Side chains at the interface of a nanobody and a resolvase

The target is a resolvase from Pseudomonas, possibly one domain of it: MTATIAYVRVSTDDQTTEAQRHAISQRFNVSEWFSDEATSGATKALQREGFKALHAYARKGDTVVVAAIDRLGRDTIDVLETVEALKAKGVTVVSMREGVAADRKLTQFRPLC

The starting nanobody, numbered sequentially along the chain like the target, is: QVQLAESGGGLVQAGGSLRLSCAASGRIDRIDYMGWFRQAPGKERDFVAGIDGSSGSTYYADSVKGRFTITRDNYKNTLYLQMDSLKPEDTAVYYCKGIVTINSYYRSRTVWGQGTLVTVSS

Computed backbone of the complex, before any changes:
Amino acid sequence: MTATIAYVRVSTDDQTTEAQRHAISQRFNVSEWFSDEATSGATKALQREGFKALHAYARKGDTVVVAAIDRLGRDTIDVLETVEALKAKGVTVVSMREGVAADRKLTQFRPLC
Amino acid sequence: QVQLAESGGGLVQAGGSLRLSCAASGRIDRIDYMGWFRQAPGKERDFVAGIDGSSGSTYYADSVKGRFTITRDNYKNTLYLQMDSLKPEDTAVYYCKGIVTINSYYRSRTVWGQGTLVTVSS
């Protein structure tokens, strides 16, 4: 059984957290949600406690959904490494803003249908 | 462990009103989000209304704005949907959804109720 997993960046003082959760919930049947505080922006994604837990949980055939690809890293290199780590496990990465990651290049996303 | 139980569905004439309830039970550290979805026969499950657990911000599908009102009783962990000016196209099984935190700082889980049938006759 494959799962749809969401990753969000959260802050108790930030209305964008609410928008992320709501937007993802409308389009995807998410079973598990993982989160990190928005203030973790200086930390590589794979070193964040919420994302580490997500990476350990996700299995081949699972889908990971984010509101935008920049949730997966502090900079372009970090995002690439993070996406590659998920794809190495056979996990599909979907960004609501950028679409479905089709290969190892971050700029090659297919539009969502 | 965590369970959502809907109630309040039934048969009502067009133009009428119903109030749905969803009681959350079990071990819950935090409710991150609660909402209502509905599924008409042969269709996919569609969003109806939602409420954010921390801010209380509410969201509504365009098809129900102005007719439905979502509220939550924080003391009882109970979600309500007041449905007014009901139309035959509102006929569906209505499901309660929760995104809840259980024994974790950074992990939440989606929980669904079993559904309650609402039938609106013309």

All structures and binding effects described here are computed estimates that would need confirming by experiment.

True or false: the R109T variant is predicted to bind less tightly than the starting design. False; predicted binding is roughly equal. In the binder's CDR3 loop, R109 forms a salt bridge with target E32. Threonine instead hydrogen-bonds to E32 and the backbone of target S31, while binder K97 loses its hydrogen bond to target S25. The exchange appears to balance out, and the starting design remains the incumbent, the best design so far.

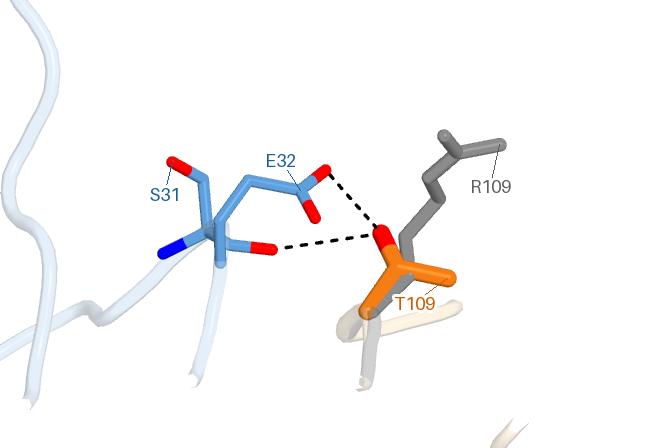
R109T is shown beside target S31 and E32, with the old side chain gray, the new one orange and target residues blue. Only one of the repeated predictions is pictured each time, with dashes for its possible hydrogen bonds; the description keeps to bonds found in a majority of the models.

Is the variant combining Y33K, S57V and Y59N a stronger binder? No, it is predicted to be far weaker. In the incumbent, Y33 of CDR1 rests against target R21 and hydrogen-bonds to target H22. In CDR2, S57 hydrogen-bonds to target E18 and Y59 leans on H22. The variant cannot be placed reliably on the target, and no single substitution can be blamed. All three are discarded.

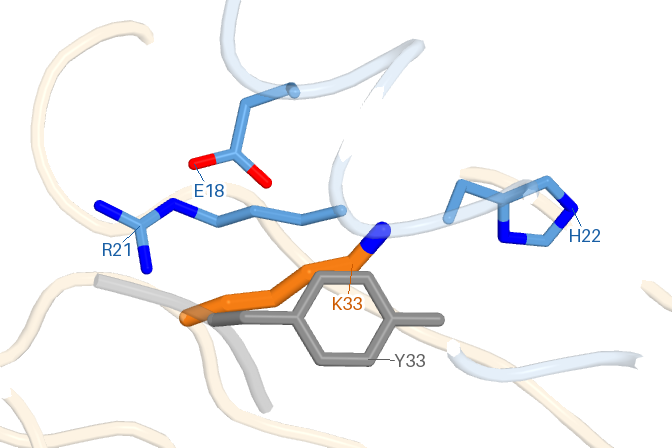
Y33K is shown with target E18, R21 and H22.

What binding outcome is expected for D52L relative to the incumbent? Likely much improved. D52 in CDR2 forms a salt bridge with target R21, but also presses its negative charge close to target E18. Leucine gives up the bridge and keeps the E18 contact, so relief from repulsion plausibly outweighs the loss. Nearby, binder S55 and S57 lose their hydrogen bonds to E18, while the backbone of binder S54 gains one. Binder Y33 settles against target H22, and binder R30 approaches the similarly charged R21. This variant becomes the incumbent.

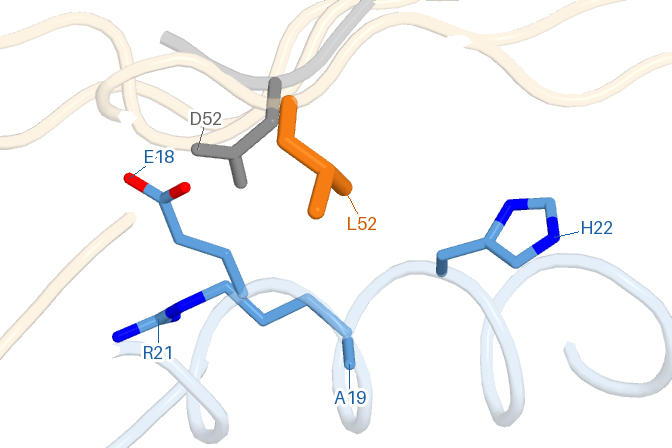
D52L is shown with target E18, A19, R21 and H22.

True or false: the variant with Y105R, R107I and S108Y binds less tightly than the incumbent. True, predicted binding is far weaker. Of these CDR3 residues, Y105 only grazes the target. R107 forms a salt bridge with target E32 and lies against target F34 and Y57, while S108 pairs its backbone with that of target W33. Losing the bridge or crowding the pairing could each do harm, but no trustworthy complex emerges to show which. The incumbent stays.

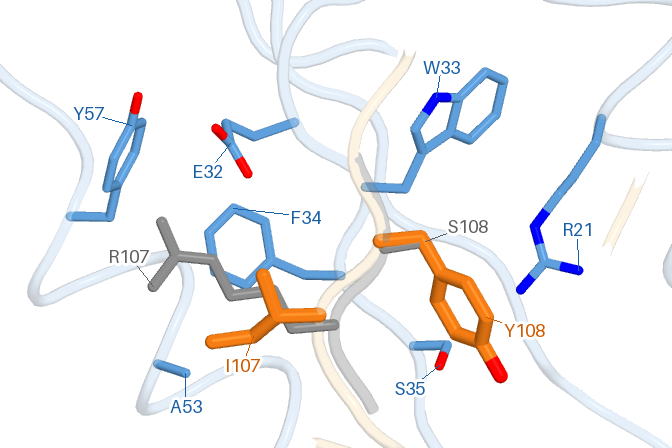
S108Y and R107I are shown among target residues including E32, W33, F34 and Y57.

Is the S108W variant a stronger binder? No, it is computed to be far weaker. Tryptophan retains serine's backbone hydrogen bond and close contact with target W33, while binder R30 and D32 lose their contacts with target R21. The large ring may shift how the nanobody sits, although the contacts hardly explain so large a penalty. Serine is kept.

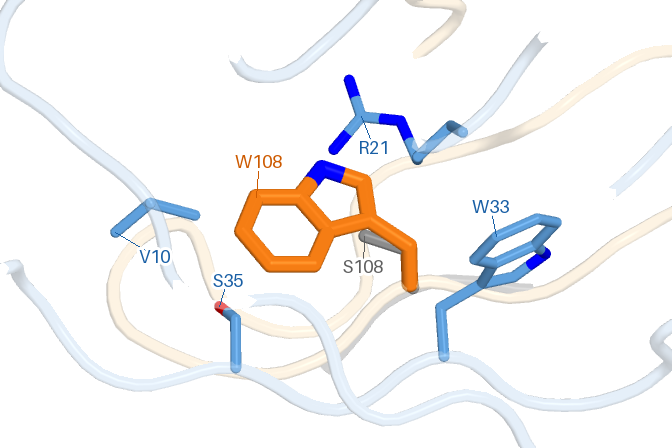
S108W is shown with target V10, R21, W33 and S35.

How is S54Y expected to affect binding relative to the incumbent? Binding is likely much impaired. S54 in CDR2 hydrogen-bonds through its backbone to target E18, whereas tyrosine only brushes that residue. Binder S55 picks up hydrogen bonds to E18, evidently without making up the difference. An aromatic ring may be hard to accommodate in this turn, and the substitution is dropped.

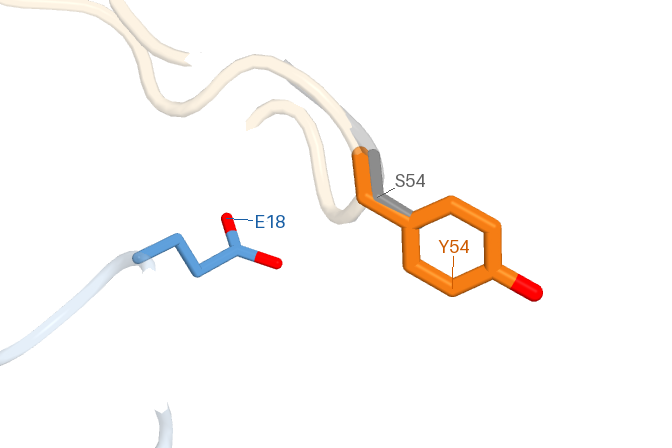
S54Y is shown with target E18.

True or false: the G53P variant binds less tightly than the incumbent. False; it is predicted to bind more tightly. Glycine at this CDR2 position scarcely reaches target E18, while the proline ring sits against it. Proline also restricts the backbone and may steady the loop. Binder Y106 loses contact with target A53, and binder T110 fits less closely against target S31. G53P nevertheless joins D52L in the incumbent.

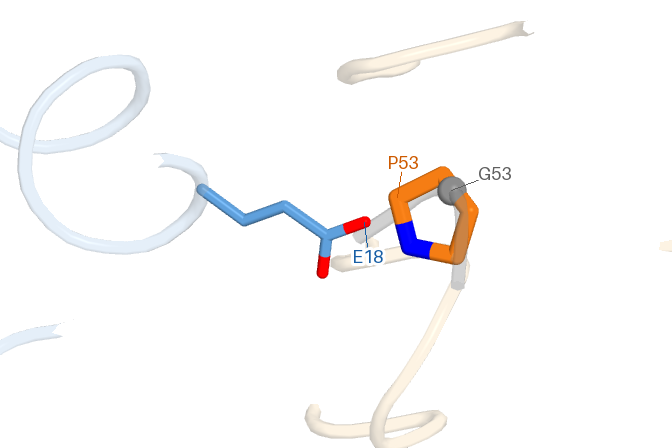
G53P is shown with target E18.

Is the S54Q variant a stronger binder? No, it is predicted to bind about as well. Binder S54 now hydrogen-bonds to target E18 through both backbone and side chain. Glutamine keeps the backbone bond and lies alongside E18. Binder P53 loses its E18 contact, but binder S55 gains hydrogen bonds there and binder T110 closes back onto target S31. A flexible polar side chain seems easier to fit here than a ring. The incumbent keeps serine.

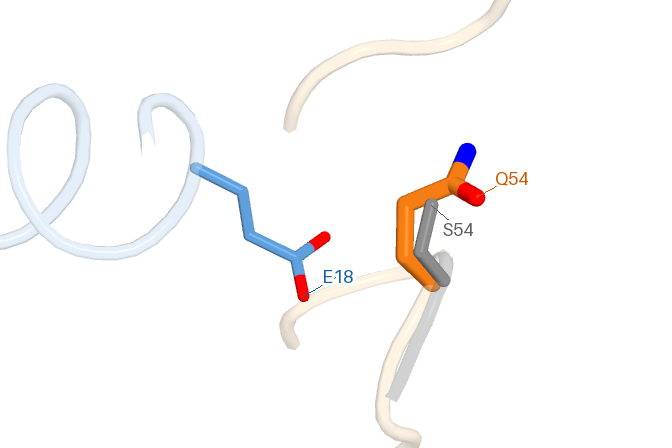
S54Q is shown with target E18.

What binding outcome is expected when Y33W, L52F and S54G come together? Likely much impaired. In the incumbent, binder Y33 touches and hydrogen-bonds to target H22, binder L52 covers target E18 and A19, and binder S54 hydrogen-bonds to E18. Enlarging two side chains could crowd this target helix, but the variant has no dependable modelled placement, so the cause stays open. None of these substitutions is kept.

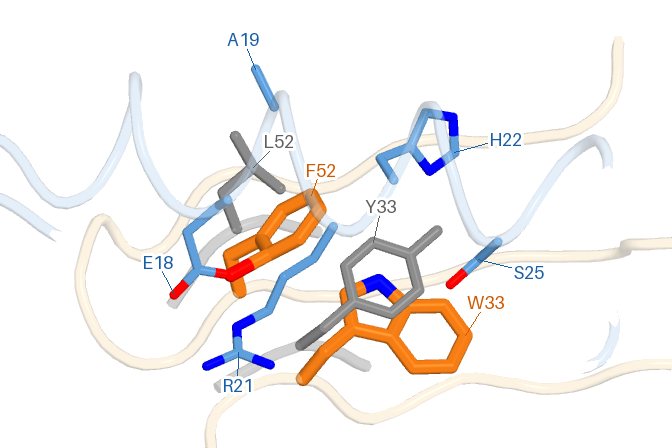
L52F and Y33W are shown with target E18, A19, R21, H22 and S25.

True or false: the variant with Y59K, I99V and S108I binds less tightly than the incumbent. True, and by a wide predicted margin. Binder Y59 normally meets target H22, I99 in CDR3 nestles against target R21 and W33, and binder S108 pairs with the W33 backbone. The variant's position on the target is too uncertain to read new contacts, and the three effects cannot be separated. The incumbent is unchanged.

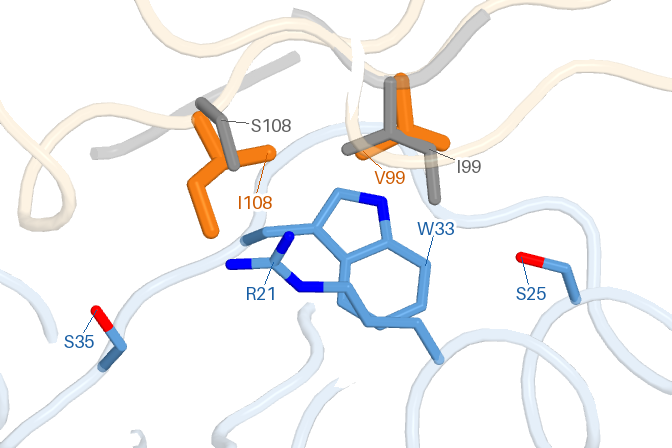
S108I and I99V are shown with target R21, S25, W33 and S35.

Is the Y106F variant a stronger binder? No, its computed binding is about the same. Either residue at this CDR3 position pairs its backbone with target S35 and rests on target E49 and G50. The tyrosine hydroxyl therefore seems dispensable, but removing it brings no clear gain, so Y106 stays.

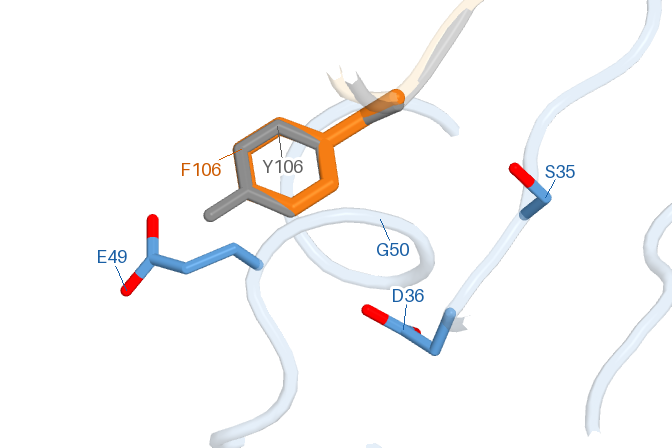
Y106F is shown with target S35, D36, E49 and G50.

How is Y59L expected to compare with the incumbent? Its binding is likely much impaired. Leucine at this CDR2 position still touches target H22, as tyrosine does, but binder L52 loses contact with target A19. A flat aromatic ring may suit the histidine better than a branched side chain, and may help position the loop. Tyrosine is retained.

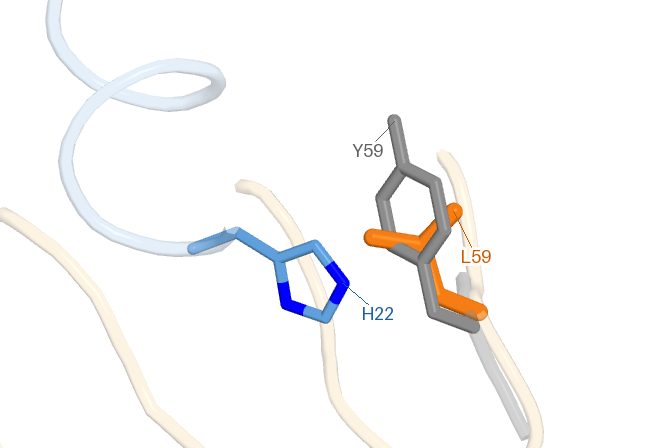
Y59L is shown with target H22.

True or false: the variant with D32E, S57K and T110D binds less tightly than the incumbent. False; modelled binding is roughly equal. Binder position 32 in CDR1 stays against target R21, and binder position 57 has no lasting contact before or after. In CDR3, aspartate keeps T110's hydrogen bond to target W33 but loses those to the backbone of target V30 and S31. New contacts may compensate: binder F37, Y105 and Y106 engage target S25, S35 and A53 respectively, and binder R30 no longer sits near the like charge of R21. The incumbent stands.

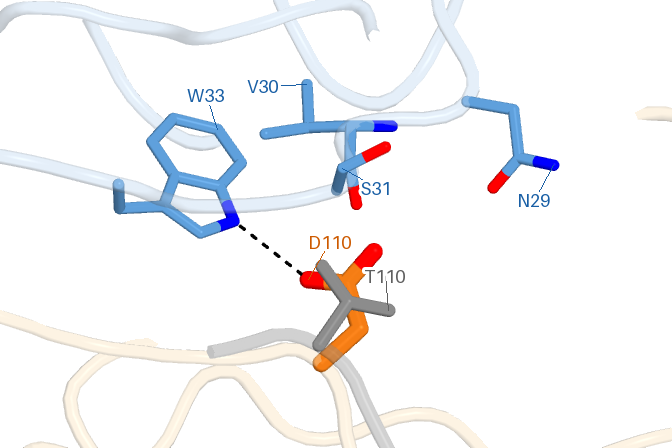
T110D is shown with target N29, V30, S31 and W33.

Is the variant with L52F alone a stronger binder? No, it is predicted to be far weaker. Leucine lies against target E18 and A19, whereas phenylalanine spreads across target E18, R21 and H22. Binder Y33 loses both its hydrogen bond and its close fit with H22, suggesting that the larger ring displaces a useful neighbour. Contacts gained by binder S55 and Y106 do not offset this, and leucine stays.

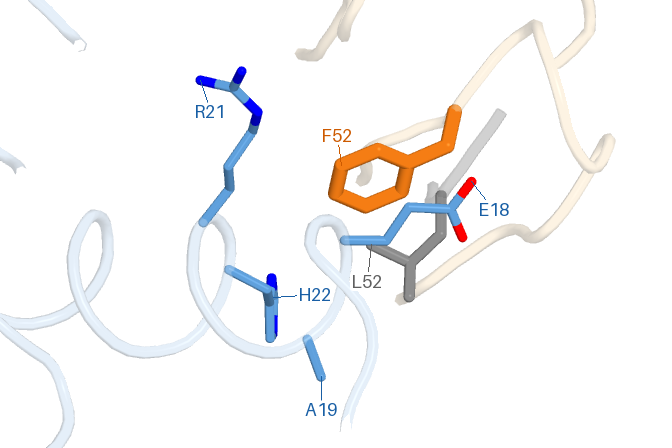
L52F is shown with target E18, A19, R21 and H22.

What binding outcome is expected for S108V? Likely much impaired relative to the incumbent. Serine pairs its backbone with target W33, but with valine no credible bound arrangement is found. Together with the tryptophan result, this suggests that there is little spare room at this CDR3 position, even for a modest branched side chain. Serine remains.

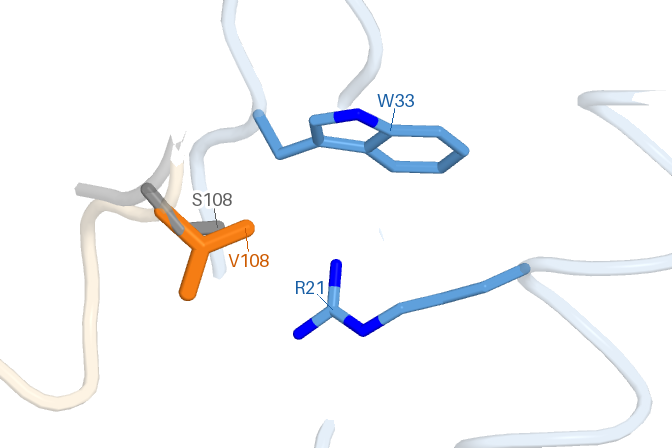
S108V is shown with target R21 and W33.

True or false: the T110Y variant binds less tightly than the incumbent. True, it is predicted to bind far less tightly. Binder T110 hydrogen-bonds to target V30, S31 and W33. Tyrosine carries its hydroxyl much farther out and probably cannot fit where short threonine or aspartate does, though the modelled complex is too uncertain to confirm this. The substitution is discarded.

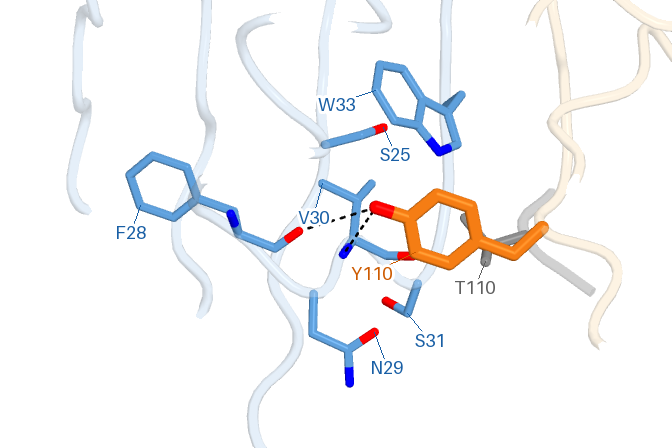
T110Y is shown among target residues including N29, V30, S31 and W33.

Is the variant combining R30K, K97L and R109T a stronger binder? Yes, it is predicted to be stronger. In CDR1, R30 sits near the positive target R21, whereas lysine forms a salt bridge with target D14. In CDR3, K97L gives up a hydrogen bond to target S25, and R109T turns what is now a glancing contact into hydrogen bonds with target S31 and E32. Binder D32 also gains a salt bridge to R21, and binder S55 and Y106 meet target Q15 and A53 respectively. Better charge pairing is a plausible reason, but no substitution can take sole credit; R109T alone makes little difference in the starting design. All three enter the incumbent.

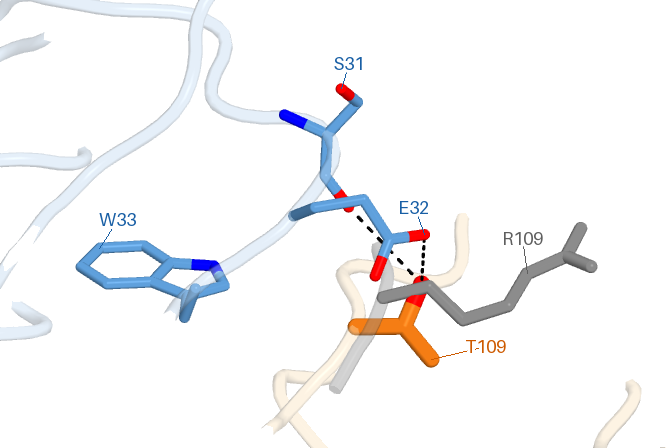
R109T is shown with target S31, E32 and W33.

This variant is the best design overall. It carries R30K, D52L, G53P, K97L and R109T, has a confidently modelled interface, and is predicted to bind far better than the starting nanobody.

Its sequence is: QVQLAESGGGLVQAGGSLRLSCAASGRIDKIDYMGWFRQAPGKERDFVAGILPSSGSTYYADSVKGRFTITRDNYKNTLYLQMDSLKPEDTAVYYCLGIVTINSYYRSTTVWGQGTLVTVSS

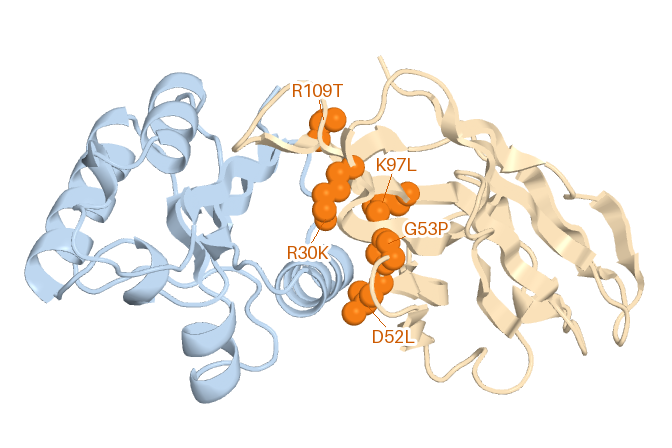
The final complex is shown with the target pale blue, the binder pale orange and the side chains that differ from the start as orange spheres.

The predictions favor a binder that holds two neighbouring surfaces of this resolvase. Against the target helix bearing E18, R21 and H22, they favor a medium-sized nonpolar leucine at binder position 52, proline at 53, and serine or glutamine at 54. Binder tyrosines 33 and 59 meet H22, as does framework F47. In the best design, charges are complementary, with binder K30 facing target D14 and binder D32 facing target R21.

Along target residues 30 to 35, the predictions favor a CDR3 that pairs backbone to backbone. That loop carries either tyrosine or phenylalanine at binder position 106, a small serine at 108 and a short polar residue at 110. Binder I99 supplies nonpolar contact with target W33 and binder R107 a positive charge for target E32, although neither is tested alone. The choices to avoid in the binder are an acid or a large ring at 52, tyrosine at 54, loss of the ring at 59, and added bulk at 108 or 110.